Mutating a minibinder against a DUF484 domain-containing protein

The target, a DUF484 domain-containing protein from Gammaproteobacteria: MKSDNSAAEKIETQSSGELSAEEVASYLKANPEFFIEQEELLADLSLPHESGKAISLLERQVTILRDRGADARQKLNNLLENARNNDQLFDTTRNLVLALLRAKDVTEIANVTQDQLSNHTNIDSCEVILVDKKGLKVADSVRTEPEDILKKQFADVFRLKRTHCGSISEEQTQHLFPAQGNRIKSTALCPVISNGNVLALIAFGNQSDNYFNVNLDTLFLDFIGHVVGAVLDSQLADSAQ

The starting binder, 75 residues long: MTRREVRQLARDFLALKRRYRDNATPEAARRAQSMYLQLLYGIAKDKELRPLADRLNEHEEEFAAIYHAQQRARQ

Predicted structure:
Amino acid sequence: MKSDNSAAEKIETQSSGELSAEEVASYLKANPEFFIEQEELLADLSLPHESGKAISLLERQVTILRDRGADARQKLNNLLENARNNDQLFDTTRNLVLALLRAKDVTEIANVTQDQLSNHTNIDSCEVILVDKKGLKVADSVRTEPEDILKKQFADVFRLKRTHCGSISEEQTQHLFPAQGNRIKSTALCPVISNGNVLALIAFGNQSDNYFNVNLDTLFLDFIGHVVGAVLDSQLADSAQ
Amino acid sequence: MTRREVRQLARDFLALKRRYRDNATPEAARRAQSMYLQLLYGIAKDKELRPLADRLNEHEEEFAAIYHAQQRARQ
């Protein structure tokens, strides 16, 4: 009986050089870590862009993830690639996160955040306001406000879950900065977010009416909101035990 | 970002520092800063990873110092 070697030949033929696009795609989906060890290959791959210029696969992946809402990593990369304004921002962000990681409770998180950000150049005042859903146990010096009051006053921030600049009214600014509201001429309001929940608000005030405008650095402020949110959420989960 | 991904990014950060120790370019310095802040965010989400933060900060400061020293020497 002539052995029908077609199964062995098919395996050998397929393994010897005929990779289909579907096989490559399936392999990459099954091995999502493939490119982690292939950094030079990833950088060397060229993809056509709509403008006709080739781009690296990494740049294309960043574009795709933007559309899928993996935005904290992308926001960090964009921030750092605008490097000339960023030495002070890098130092502030680093010092803030390191201090947050040492904070023992919710009170320390609020204090560290307000203190570190108030010392940054171009932040004349910083107010951290914890969103109180069920009564937080924090020091009296830590500002808390009921969620329903904050949602009424700042509905767009809670709904859109991103930093707002240039759209904060004088009345809202007075609410955010009760001691310094007359001197604050531009305001950014940043939601502190974890797992889709707004846990706090960070208000940034500047005495110039032109600093916190619609074109400023919301990406950096949004990143701060997510970092504080991660640390705050971790402490709230521990307290629920 | 998973705990495994954070640990891998930490290894990649240290590999970048080793690769460019003798020729720290502006691009390598910016990439190191980006990796470091991504690492800090990943550490913030996972209490078990917190011991990494101070060690990684020392490495970032060391690489920044190497970069600045080399930039001065090139002038």

The site was helical, with nonpolar target residues (F90, V97, L98, L101, F223, V227) alongside charged ones (D87, R94, R102, D238). The binder met it with its second and third helices. All structures and effects on binding described here were computed, and none was tested experimentally. Mutations always refer to the binder, and each round started from the working design, the best up to that point.

Round 1. Given R4→E and Q33→N, the model expected diminished binding. Position 4, in helix 1, had no steady target contact before or after. In helix 2, the shorter N33 lay against target F90 just as Q33 had, so the contacts did not explain the decline.

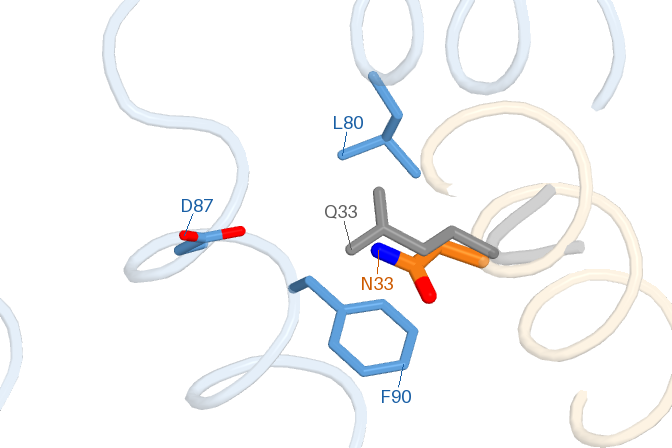
Q33→N near target L80, D87 and F90, with the old side chain gray, the new one orange and target residues blue. Dashes in these pictures mark polar contacts in a single prediction; the text follows the consensus of the predictions, so the two can differ.

Round 2. With D12→E and R31→K, predicted affinity held about level. Both mutations conserved charge, and neither position, in helices 1 and 2 respectively, engaged the target steadily. The working design remained the starting one.

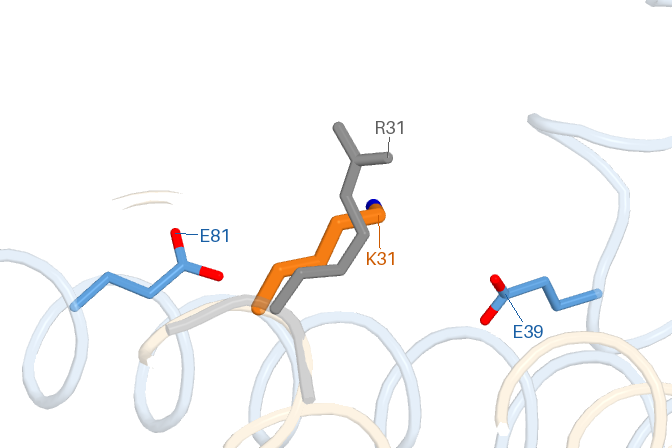
R31→K with target E39 and E81.

Round 3. Bearing D12→E and Y36→L, the binder was predicted to bind more strongly, and both were carried forward. L36, in helix 2, kept the tyrosine's contacts with target F90 and R94, while binder L40 gained one with target L98. Since E12 made no steady contact and had been part of the neutral round 2, L36 was the likelier cause. A smaller nonpolar side chain may have let the helix settle more snugly.

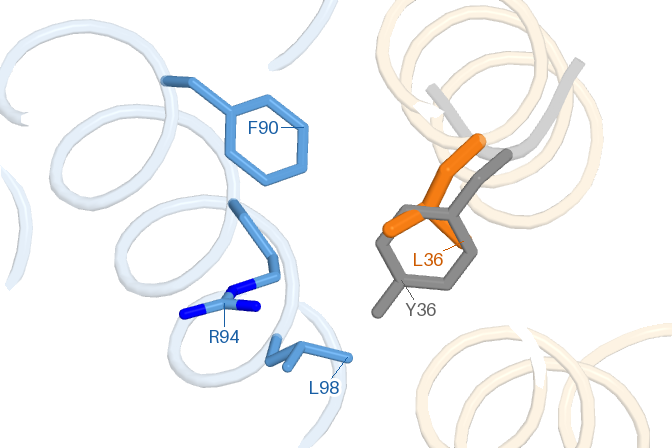
Y36→L with target F90, R94 and L98.

Round 4. Set against the working design, the A44→R and R50→K variant was far inferior in predicted binding. It could not be placed reliably on the target. A44, in helix 2, had grazed target L101, A230 and V231, a nonpolar spot probably ill suited to a long, charged side chain. R50, in helix 3, had rested on target L101 and hydrogen-bonded to its backbone, so either mutation could have contributed.

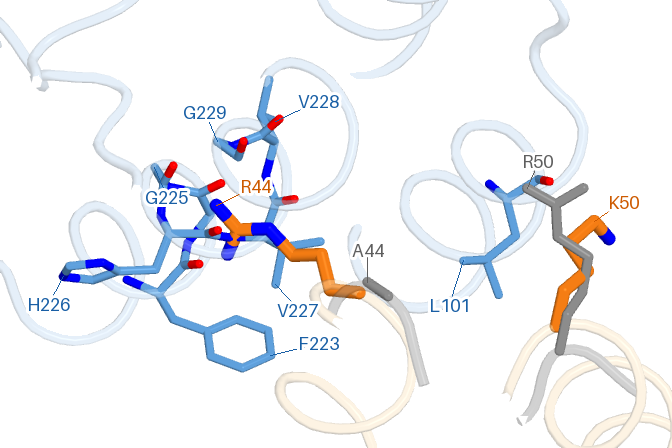
A44→R and R50→K overlaid on the earlier design's pose, near target L101, F223, H226 and V227.

Round 5. Given L37→M and D54→I, the model expected greatly diminished binding. In helix 2, M37 kept leucine's contacts with target F90 and T93 but lost R94. In helix 3, isoleucine could not reproduce D54's salt bridge to target R102. Binder L40 also lost target L98, and binder E61 lost a salt bridge to R94, suggesting a disturbance beyond the mutated positions.

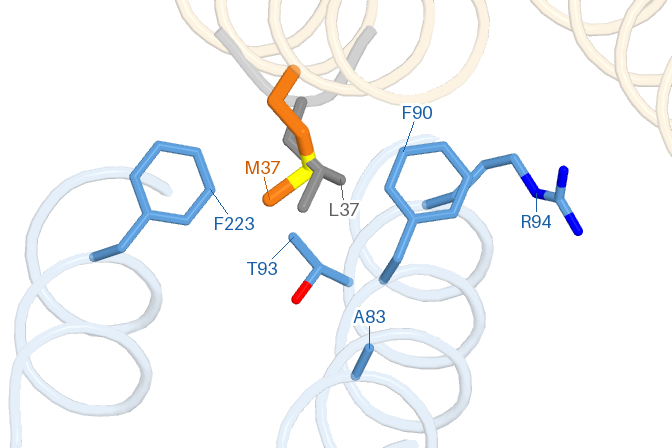
L37→M with target F90, T93, R94 and F223.

Round 6. After A44→K and E60→Q, predicted affinity fell sharply. No dependable binding geometry emerged. Lysine again brought bulk and charge to alanine's nonpolar surroundings. E60, in helix 3, had touched target F90 and formed a salt bridge with R94, a pairing that neutral glutamine cannot make.

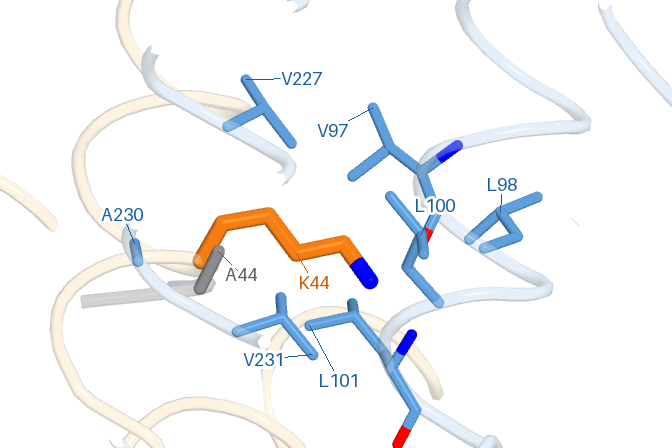
A44→K overlaid on the earlier design's pose, near target V97, L101, V227, A230 and V231.

Round 7. Bearing A29→Y and R50→Y, the binder was predicted to bind more strongly, and both joined the working design. In helix 2, Y29 hydrogen-bonded to target D87, where alanine had made no steady contact, and binder Q33 did likewise. Y50 gave up arginine's backbone hydrogen bond but stayed against target L101, a reasonable partner for an aromatic ring. Binder L40 and N57 gained contact with target R94, while L40 lost target L98 and I43 lost target L101. The benefit could not be assigned to either tyrosine alone.

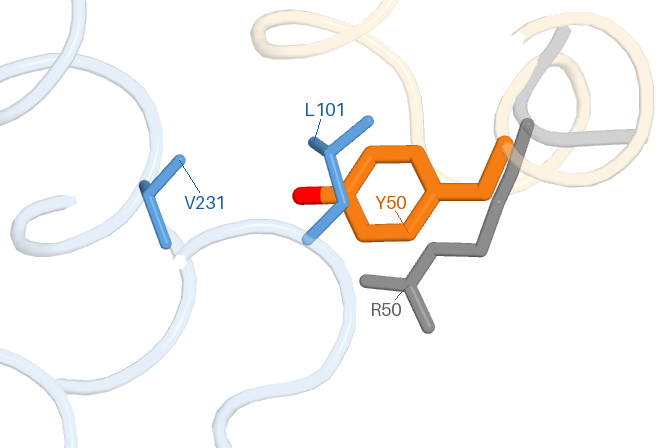
R50→Y with target L101 and V231.

Round 8. The E60→K and E61→P variant was far inferior to the working design in modeled binding. Both glutamates had formed salt bridges with target R94. K60 now put a positive charge beside that arginine, P61 made no steady contact, and binder N57 lost touch with R94. Proline, lacking a backbone NH, may also have distorted helix 3.

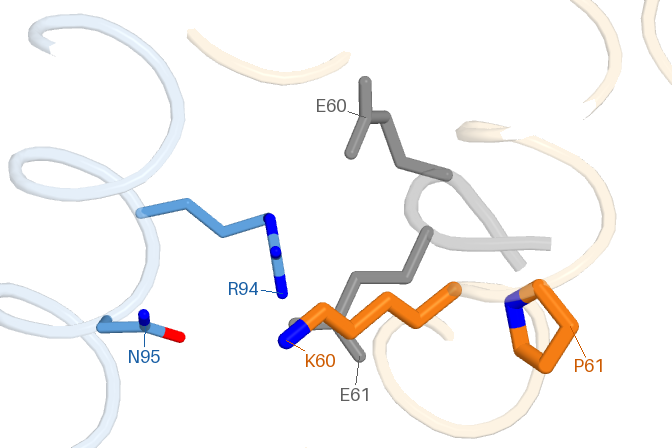
E60→K and E61→P near target R94 and N95, with the old binder overlaid on the new pose.

Round 9. Given L36→F and Y50→E, the model expected weaker binding. F36 still touched target F90 and R94, and E50 still touched target L101, which binder I43 regained. However, binder Y29 lost its hydrogen bond to target D87, and N57 lost its contact with R94. A ring at 36 or a carboxylate against leucine may have shifted the fit.

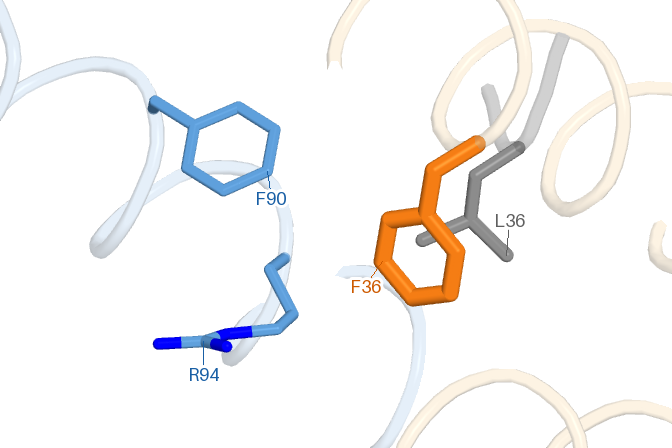
L36→F with target F90 and R94.

Round 10. With A44→K and E60→K, predicted affinity dropped steeply. The binder's position on the target became uncertain. Lysines had replaced both the alanine skimming target L101, V227, A230 and V231 and a glutamate paired with R94. Every long, basic residue tried at 44 had now met this outcome, though always alongside another mutation.

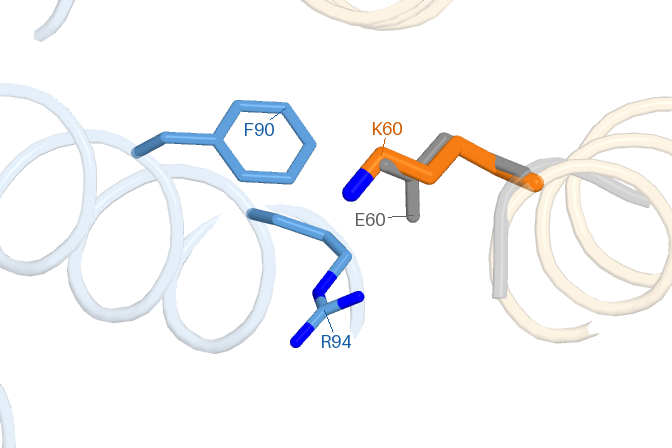
E60→K overlaid on the earlier design's pose, with target F90 and R94.

Round 11. Carrying Y41→V and E60→W, the binder was predicted to bind less strongly. In helix 2, the smaller V41 kept contact with target F223 and V227 but no longer reached H226. W60 lay against target F90 and R94 without a salt bridge. Binder Y29 and N57 also lost their links to target D87 and R94, respectively.

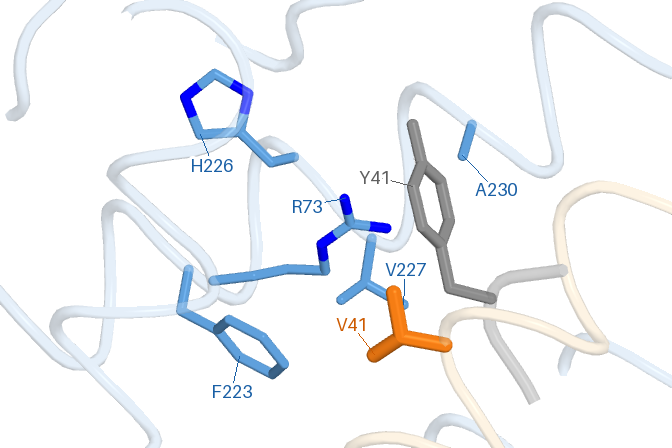
Y41→V with target F223, H226, V227 and A230.

Round 12. Compared with the working design, the Q33→E and E60→R variant had far poorer predicted binding. The model offered no trustworthy placement. Q33 had hydrogen-bonded to target D87 and touched F90, so glutamate there might have been repelled by the aspartate. R60 likewise carried the same charge as target R94.

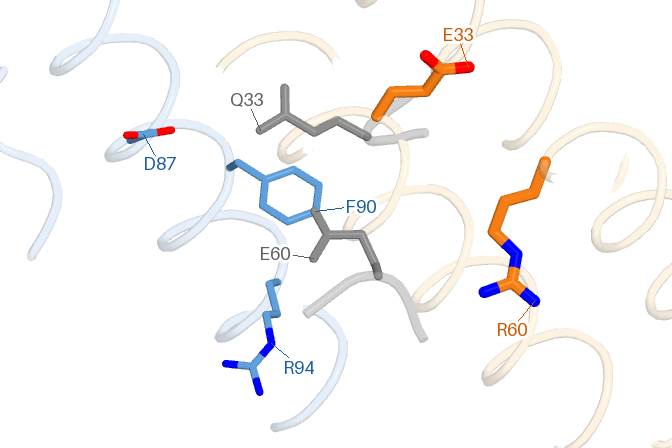
Q33→E and E60→R with target D87, F90 and R94.

Round 13. Given D54→Q and E60→R, the model expected essentially unaltered binding, and the working design was retained. Q54 lost the salt bridge to target R102, R60 touched target F90 with its charge close to R94, and binder N57 lost R94. The contacts did not explain this tolerance. It suggested that neither salt bridge was indispensable, that Q33→E was the likelier problem in round 12, and that round 5 involved more than a lost charge pair.

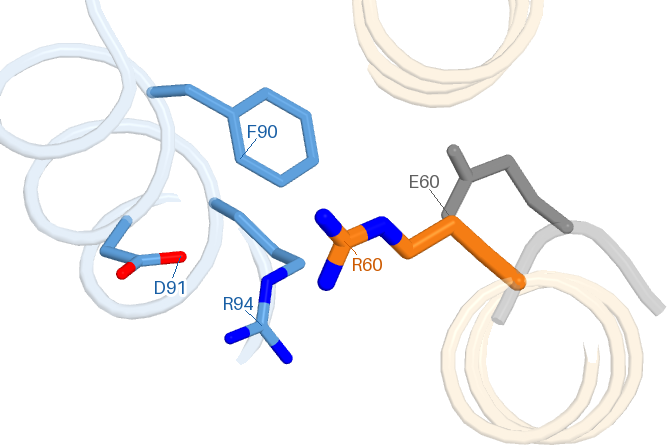
E60→R with target F90, D91 and R94.

Round 14. After K45→R and E60→Q, predicted affinity decreased greatly. The complex could not be modeled with confidence. K45, in helix 2, had only brushed target A230, and arginine's broader head may have fitted poorly there. Losing E60's salt bridge to target R94 seemed an insufficient explanation after round 13, so the cause remained unclear.

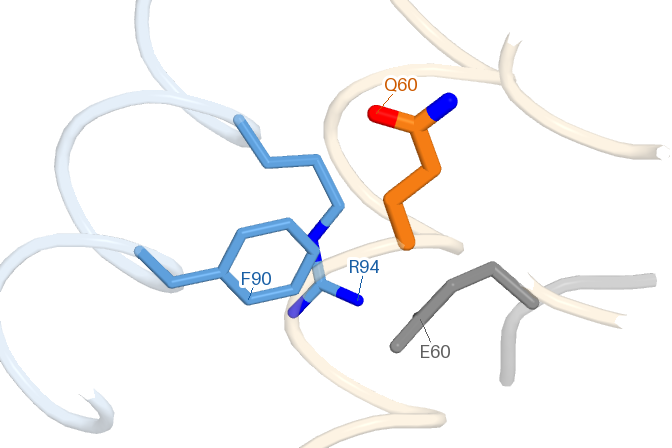
E60→Q overlaid on the earlier design's pose, with target F90 and R94.

Round 15. Bearing Y29→W and L36→E, the binder was predicted to bind much less strongly. W29, lacking tyrosine's hydroxyl, only grazed target D87. E36 touched target R94 but lost F90, whose ring is a poor partner for a carboxylate. Binder E60 shifted its contact from F90 toward R94, while N57 lost its contact and E61 its salt bridge with that arginine.

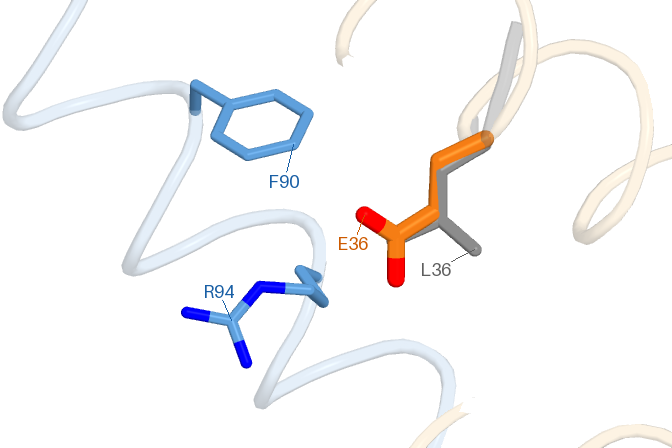
L36→E with target F90 and R94.

The best design was that of round 7, carrying D12→E, A29→Y, Y36→L and R50→Y. Its interface was modeled confidently, and its predicted binding was far better than that of the starting design.

Its sequence: MTRREVRQLAREFLALKRRYRDNATPEAYRRAQSMLLQLLYGIAKDKELYPLADRLNEHEEEFAAIYHAQQRARQ

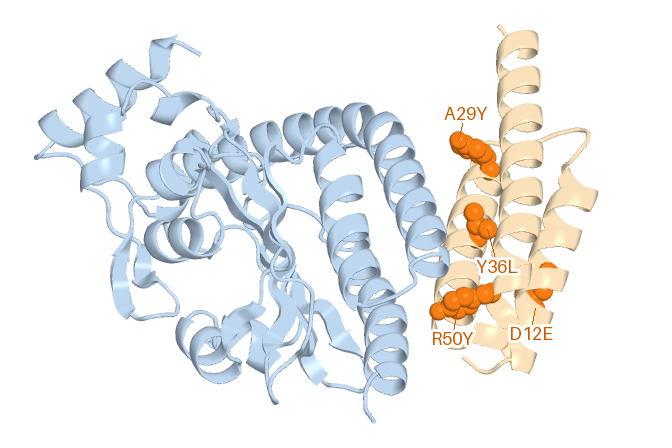
The final complex, with the target pale blue, the binder pale orange and side chains that differ from the start as orange spheres.

The predictions favored a nonpolar core on binder helix 2: L36, L37 and L40 against target F90, T93, R94 and V97, with L37 also reaching F220 and F223, and a large Y41 over F223, H226 and V227. Target D87 was best served by hydrogen-bond donors at binder Y29 and Q33 and a salt bridge from R30. On helix 3, the favored design set Y50 against target L101 and N57 against R94 and L98. It also paired binder K47 with target D238, D54 with R102, and E60 and E61 with R94, although the bridges from 54 and 60 could be lost together at little predicted cost.

Because mutations came in pairs, the cautions were inferences. The predictions favored keeping binder position 44 small and 45 as lysine, and avoiding acids at 33, 36 and 50, an aromatic ring at 36, a small residue at 41 and proline within helix 3.